The target was the metallopeptidase ImmA from Eubacteriales, or possibly one domain of it.

Target sequence: METKAIAVRLVAKHHTRNPFRIADAMGFIVVLAPLVDMRGFQQRTQRRNIIYINQDLDEQQQGLVCAHELGHHLLHRGLNRMFMDHSTRIVTQKFENEAHQLSLELVYSDEELNPFLTLPIVDAAAYMGVPVSLANRRMSTVQPTLWAEFE

Starting nanobody, numbered sequentially along the chain: QVQLVESGGGLVQPGGSLRLSCAASGFTLSDYAMGWFRQDPGKEREFVAALNGELRFTAYADSVKGRFTISRDNAKNTLYLQMNNPKPEDTAVYYCARLPRSDSGGSESGYTYWGQGTQVTVSS

Backbone model:
């Protein structure tokens, strides 16, 4: 299942793109903590998953970390079970790439990214708060709208 | 009807400050991602700053980080750009924009709306 389909279903189900609200609705506990050099991680308890986020990140980056950790959870439960195979380390890199893409598809709609389709990629990267490489991949999946083409 | 009216542009000296305003009408500003863009004559439009109503985050082009601040006043339905320590390369027409929303479904919320722009000139 493509990451965008997962993001679309989550937004439709929870009526928000706010990753903190989605995490709460999914039963996650989100904790802001002094993680020094780490951006965030997640940990499973007996009853719930906990997402830890570096308290020193600004709100945009904290939201992106939250969405990224949700992506790890969703992809483990997703359609592609080979990402869950611990015997294949190459699969782990593909899984991480998919989690980044899912996080951006969750936080930023195709519609709000449409104005950036005609701008330099550094502008889209700055708007999304991610490196150019991740912005390029996200923008490659943006579906242009018909009315936006005539503005 | 949706309207965006920019004001506050003008001549400013390097190291000074200027505050741009964007008065919004016909919609609730906090329901949309809002942005500032700029364009020099003969050049492509570029992103300056944005503020997302739902997440309350801000984003900035690298060229303005630490110098410009985007903000809003929900009671006045007005978006701001505080321009501190402006440089000659910041000279441009500045446009306020309402970015499209994901629930558009072919409705007016799926359009980008632009103001008419306000000129900012930073003297050399």
């Amino acid at each position: 299942m493509e990451t965008k389909a997962i993001a679309v279903r989550l937004v439709a189900k929870h009526h928000t793109r706010n990753p903190f609200r989605i995490a709460d609705a999914m039963g996650f506990i989100v904790v802001l903590a002094p993680l020094v050099d780490m951006r965030g991680f997640q940990q499973r308890t007996q009853r719930r998953n906990i997402i830890y986020i570096n308290q020193d990140l600004d709100e945009q980056q904290q939201g992106l970390v939250c969405a990224h950790e949700l992506g790890h959870h969703l992809l483990h439960r997703g359609l592609n079970r080979m990402f869950m195979d611990h015997s294949t380390r190459i699969v782990t890199q593909k899984f991480e790439n998919e989690a980044h893409q899912l996080s951006l598809e969750l936080v930023y709609s195709d519609e709000e990214l449409n104005p950036f389709l005609t701008l330099p990629i550094v502008d889209a990267a700055a708007y999304m708060g991610v490196p150019v490489s991740l912005a390029n991949r996200r923008m490659s999946t943006v579906q242009p709208t018909l009315w936006a083409e005539f503005e | 009807q949706v309207q965006l009216v920019e004001s506050g542009g003008g001549l400013v000296q390097p190291g000074g400050s200027l505050r741009l305003s964007c008065a919004a009408s016909g919609f609730t500003l906090s329901d949309y991602a809002m942005g500032w863009f700029r364009q020099d004559p003969g050049k492509e439009r570029e992103f300056v700053a944005a503020l997302n109503g739902e997440l309350r985050f801000t984003a900035y082009a690298d060229s303005v980080k630490g110098r410009f601040t985007i903000s809003r006043d929900n009671a006045k339905n007005t978006l701001y750009l505080q321009m501190n320590n402006p440089k000659p390369e910041d000279t441009a027409v500045y446009y306020c924009a309402r970015l499209p929303r994901s629930d558009s479904g072919g409705s007016e919320s799926g359009y980008t709306y632009w103001g008419q722009g306000t000129q900012v000139t930073v003297s050399s």

All structures and binding effects described here were computed rather than measured, and they may be mistaken.

Introduced into the starting nanobody, N52D/R101G was predicted to be a severe setback for binding. Asn52 in CDR2 had lain lightly against the target's Glu112 and Tyr127, and Arg101 in CDR3 had brushed its Glu111. The variant could not be placed reliably on the target. Together the swaps added a negative charge and removed a positive one beside these glutamates, so electrostatics may have been responsible, although neither swap was examined alone.

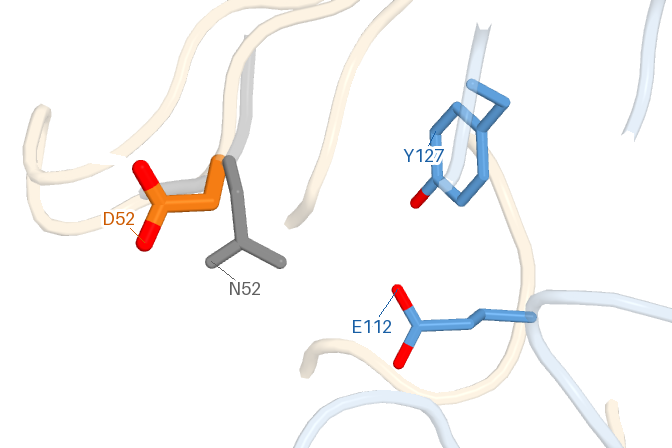
N52D laid onto the earlier design's pose near the target's Glu112 and Tyr127, with the old side chain gray, the new one orange and target residues blue. Dashes in these pictures mark polar contacts in a single prediction; some don't hold up in repeat predictions, and the text doesn't count them.

When A59P was introduced, the computed verdict was a large impairment. Ala59 in CDR2 had rested against the target's Tyr127. Proline kept that contact, but the nanobody shifted on the target. Because proline restricts the backbone and lacks an amide hydrogen, it may have distorted this stretch of the chain. The starting design remained the incumbent.

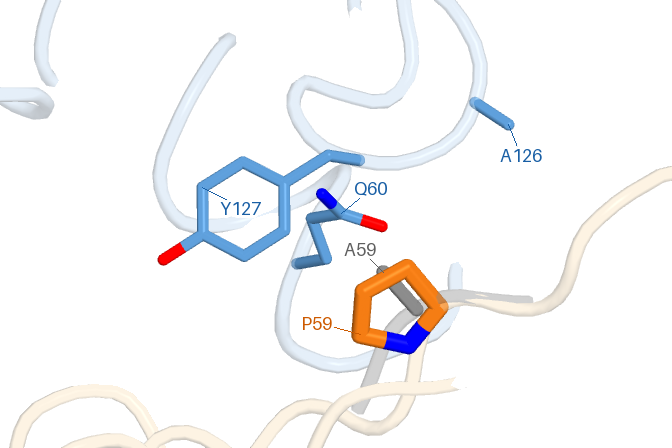
A59P beside the target's Gln60, Ala126 and Tyr127.

The modelled grip of the L55P variant on the target tightened. Leu55 in CDR2 had packed against the target's Asn18 and Val107, whereas proline reached only Asn18. The neighboring binder residue Glu54, however, gave up a hydrogen bond to the backbone of the target's Arg17 and formed a salt bridge with its Arg21. A stiffer loop plausibly presented the carboxylate better, which would show how a swap can act through its neighbor. This variant became the incumbent.

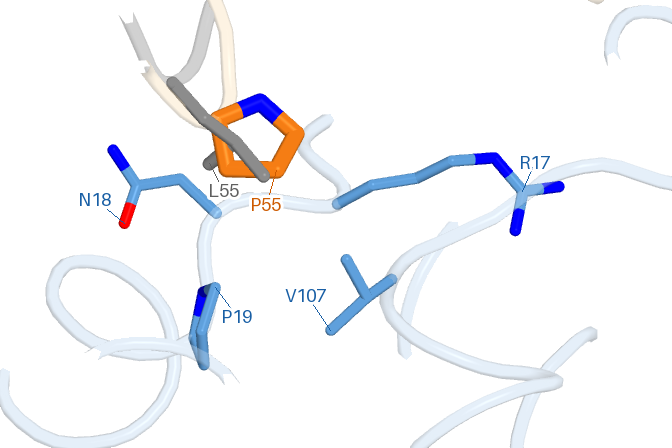
L55P with the target's Arg17, Asn18, Pro19 and Val107.

Following A33V, the complex was predicted to be far less stable. Ala33 in CDR1 had only grazed the target's Tyr127, and with valine no dependable binding mode emerged. The old contact did not explain so large a loss. The branched side chain may have been awkward among the surrounding loop residues as they then stood, and the swap was set aside.

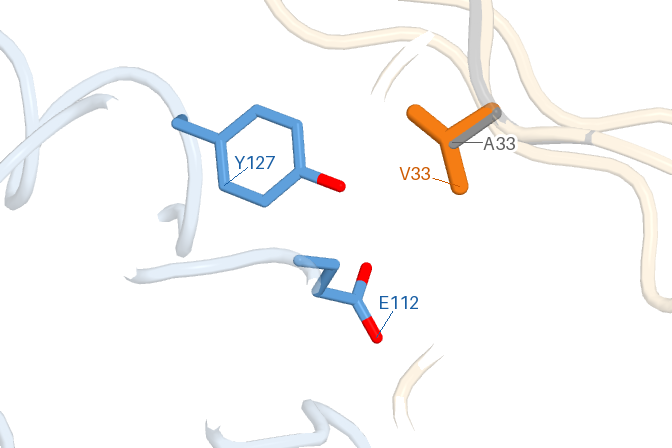
A33V superimposed on the earlier design's pose, near the target's Glu112 and Tyr127.

Applied to the incumbent, P55F/P100D strongly disfavored binding in the prediction. The binder's Pro55 had leaned on the target's Asn18. Pro100 in CDR3 had packed against the target's Glu111 and Pro115 while making a backbone-to-backbone hydrogen bond with its Glu112. The variant found no clear seat on the target. Both loops had lost a rigid residue, and aspartate brought negative charge to an acidic surface, but these possible costs could not be separated.

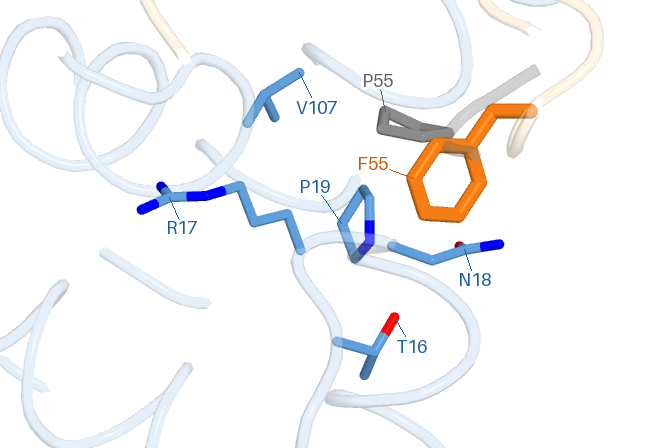
P55F, overlaid on the earlier design's pose, among the target's Thr16, Arg17, Asn18, Pro19 and Val107.

R56T was a major setback for predicted binding. Arg56 in CDR2 had made only glancing contact with the target's Glu59, yet the threonine variant had no well-defined position on the target. Charge attraction does not require close packing, so a long, positive side chain may have been more useful near this glutamate than its light contact suggested.

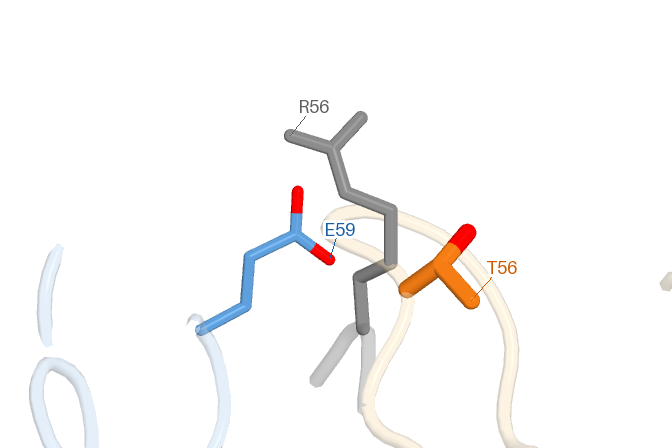
R56T set onto the earlier design's pose beside the target's Glu59.

With R56N/R101G, the computed verdict was a marked impairment. The swaps removed the binder arginines lying near the target's Glu59 and Glu111, and the resulting arrangement of the two proteins was uncertain. This agreed with a preference for positive charge along the acidic patches. Since losing Arg56 alone had already been costly, it established nothing separate about Arg101.

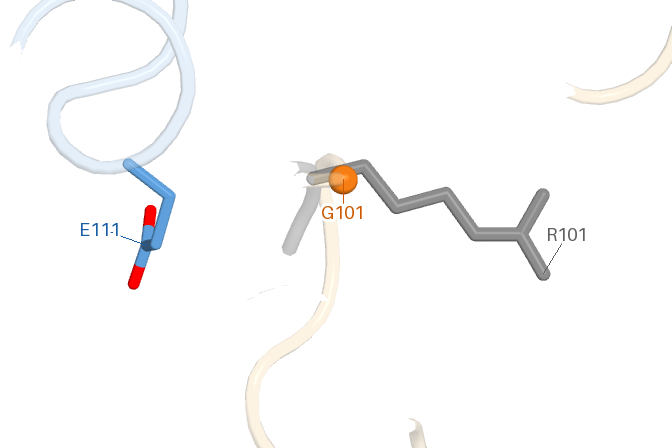
R101G placed on the earlier design's pose next to the target's Glu111.

The predicted grip of the S102G variant loosened greatly. Ser102 in CDR3 had skimmed the target's Arg17, Ser109 and Glu111, and the glycine variant did not settle convincingly anywhere. Such slight contacts hardly accounted for the result. Serine may have offered a useful combination of small size, polarity and more backbone restraint than glycine provides.

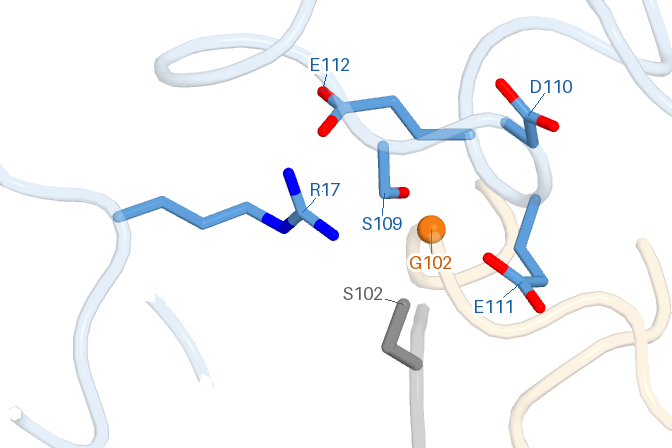
S102G mapped onto the earlier design's pose, near the target's Arg17, Ser109, Asp110, Glu111 and Glu112.

Following N52D/Y111G, the modelled complex was much less stable. The binder's Asn52 had been just within reach of the target's Glu112, and Tyr111 in CDR3 had packed against its Ala148. No trustworthy placement was obtained. Either a new carboxylate beside Glu112 or the loss of an aromatic ring could have been responsible. Asp52 had now appeared in two poor variants, but always with another swap, and the L55P design remained the incumbent.

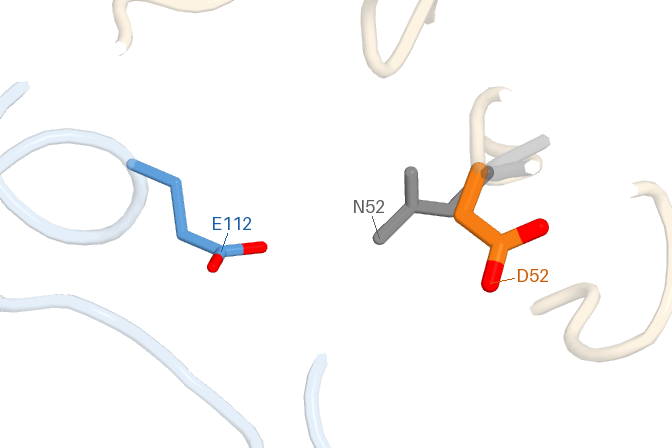
N52D drawn on the earlier design's pose beside the target's Glu112.

Applied to the incumbent, A33V/G53A was predicted to favor binding. Val33 now packed against the target's Tyr127, which alanine had merely grazed, and the binder's Glu54 gained a hydrogen bond to the target's Asn18. Position 53 in CDR2 made no lasting contact with the target as either glycine or alanine.

Because A33V alone had fared badly on the same background, Ala53 evidently changed how the valine was tolerated. It may have restrained CDR2 in a shape that accommodated the larger side chain. G53A was not tried alone, so how much Val33 added was unknown. Both swaps were carried forward in the new incumbent.

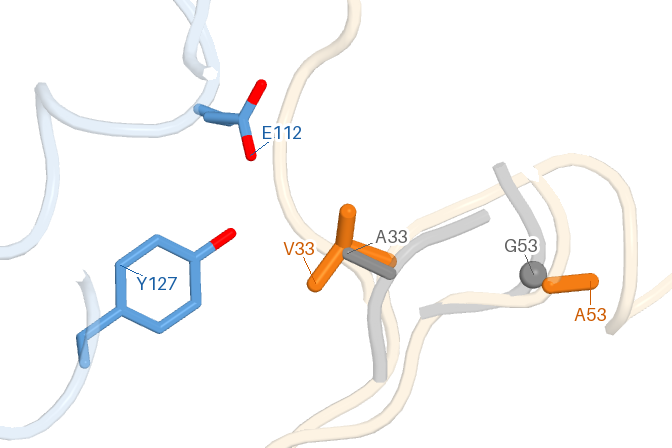
A33V/G53A with the target's Glu112 and Tyr127.

Introduced into this binder, A59L/S102Y was a severe setback for computed binding. The binder's Ala59 had sat against the target's Tyr127, while Ser102 had lightly touched its Arg17, Ser109 and Glu111. With both enlarged, the variant could not be positioned with any certainty. Crowding at either site was a reasonable explanation, though an unproven one.

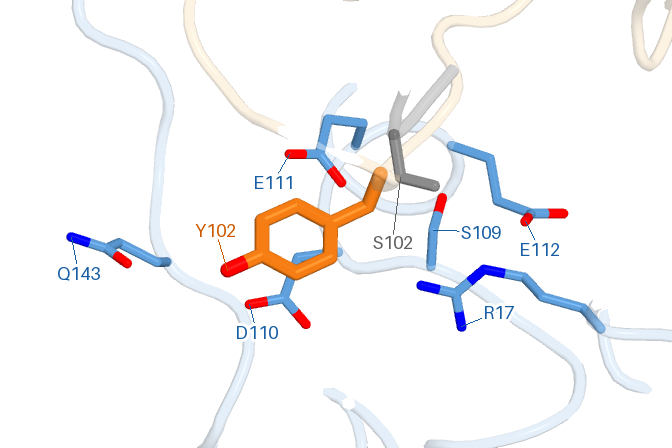
S102Y laid over the earlier design's pose, with the target's Arg17, Ser109, Asp110, Glu111, Glu112 and Gln143.

When F57L was introduced, the predicted verdict was a large impairment. Phe57 in CDR2 had packed against the target's Gln60, Tyr108 and Tyr127. Leucine held no steady contact with the target, and the nanobody moved. Hydrophobicity alone therefore seemed insufficient: the broad, flat phenyl ring probably spanned these residues in a way that a shorter, branched chain could not.

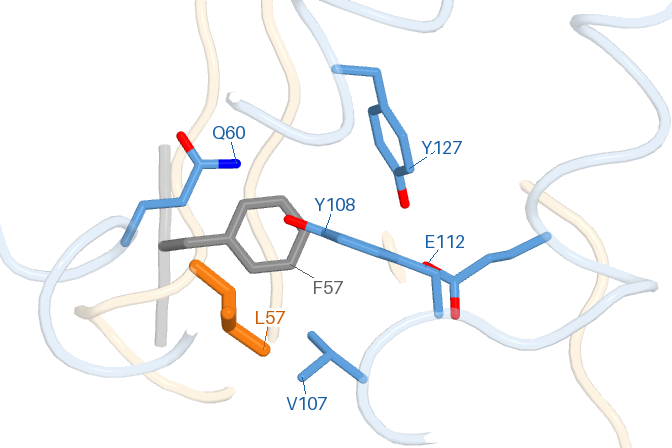
F57L among the target's Gln60, Val107, Tyr108, Glu112 and Tyr127.

The modelled grip of the P100D/T112I variant slackened sharply. The binder's Pro100 had supplied packing against the target's Glu111 and Pro115 and the backbone hydrogen bond to its Glu112, whereas Thr112 in CDR3 had only brushed the target's Pro115. The variant lacked a credible binding mode. Aspartate beside the glutamates was again a likely liability, but a contribution from isoleucine could not be excluded.

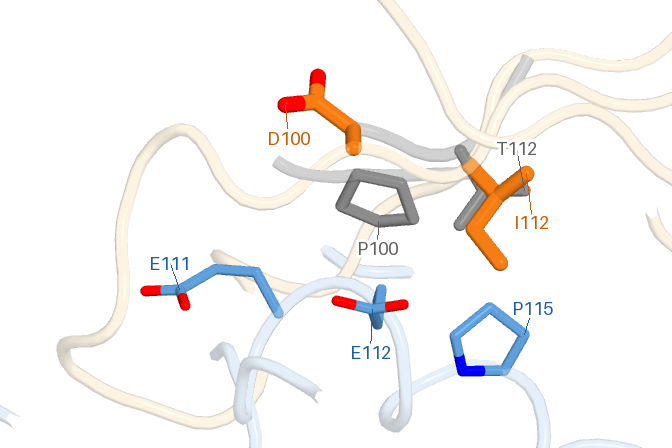
P100D/T112I superimposed on the earlier design's pose near the target's Glu111, Glu112 and Pro115.

Following R56G/F57Y, the complex was computed to be far less stable. In this incumbent the binder's Arg56 packed against the target's Glu59 and formed a salt bridge with it, while Phe57 lay against the target's Gln60, Tyr108 and Tyr127. The variant had no reliable placement. Glycine could not make the salt bridge, which may have been enough to explain the loss, so the effect of adding a hydroxyl to the ring remained unresolved.

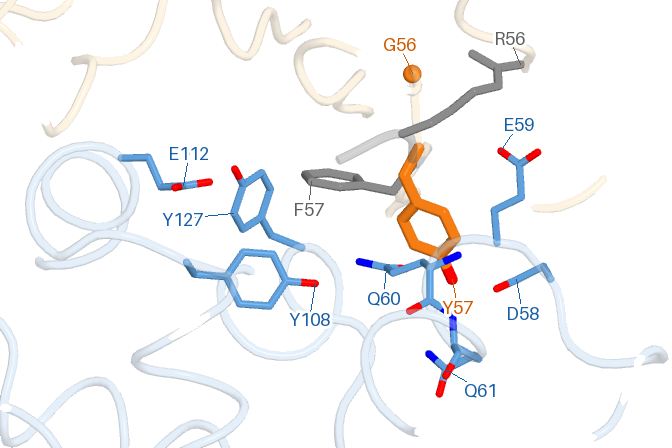
R56G/F57Y overlaid on the earlier design's pose, with the target's Glu59, Gln60, Tyr108 and Tyr127.

Applied to the incumbent, P100V/R101K disfavored predicted binding. Val100 packed against the target's Glu111 and Glu112 but lost proline's contact with Pro115 and the backbone hydrogen bond to Glu112. Lys101 kept the positive charge without keeping arginine's light touch on Glu111. The binder's Asp103 gained packing against the target's Thr16 and hydrogen bonds to that residue and the backbone of Arg17, but these apparently did not compensate. CDR3 seemed to have rearranged, and neither swap was retained.

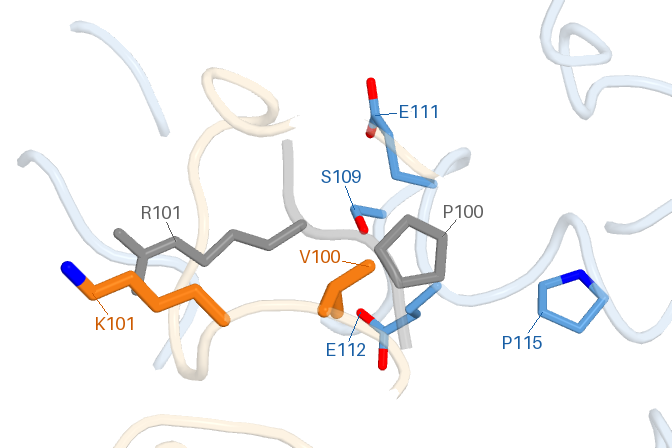
P100V/R101K with the target's Ser109, Glu111, Glu112 and Pro115.

The best design overall carried A33V/G53A/L55P. It was predicted to bind far better than the starting nanobody, and its interface was modelled with confidence.

Final sequence: QVQLVESGGGLVQPGGSLRLSCAASGFTLSDYVMGWFRQDPGKEREFVAALNAEPRFTAYADSVKGRFTISRDNAKNTLYLQMNNPKPEDTAVYYCARLPRSDSGGSESGYTYWGQGTQVTVSS

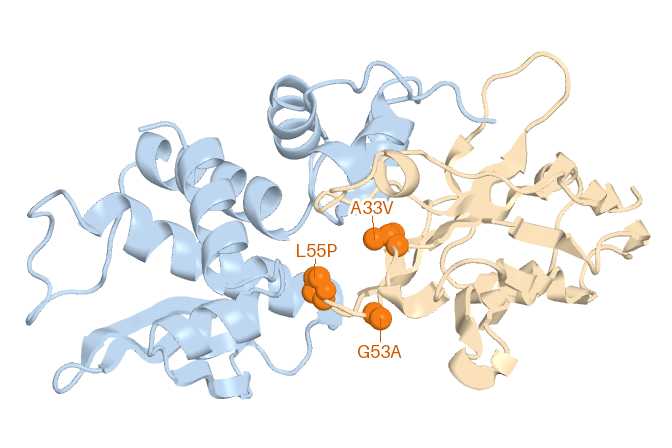
The whole final complex, with the target pale blue, the binder pale orange and the side chains that differ from the start as orange spheres.

The predictions favored a binder that surrounded the target's Tyr127 with nonpolar side chains: Val33, Phe47, Ala50, Phe57, Ala59 and Leu99. The framework residues Phe37 and Phe47 covered the target's Phe116, with Phe37 also reaching Leu119, and Phe47 reaching Asp123 and Ala126. The binder's Tyr111 lay against the target's Trp147. The framework contacts were never varied, but the swaps pointed to an aromatic ring at binder position 57 and a small residue other than proline at 59.

Around this core, the models preferred complementary charge and restrained loops. The binder's Glu54 engaged the target's Thr16, Asn18 and Arg21, apparently helped by Pro55, while Arg56 paired with the target's Glu59. Binder Pro100 sat against the target helix bearing Glu111, Glu112 and Pro115, with Arg101 and a small, polar Ser102 best left in place. The predictions argued against removing Arg56, putting leucine at 57 or glycine at 102, and using Val33 without Ala53. More tentatively, since those swaps never came alone, they also argued against aspartate at 52 or 100 and bulky side chains at 59 or 102.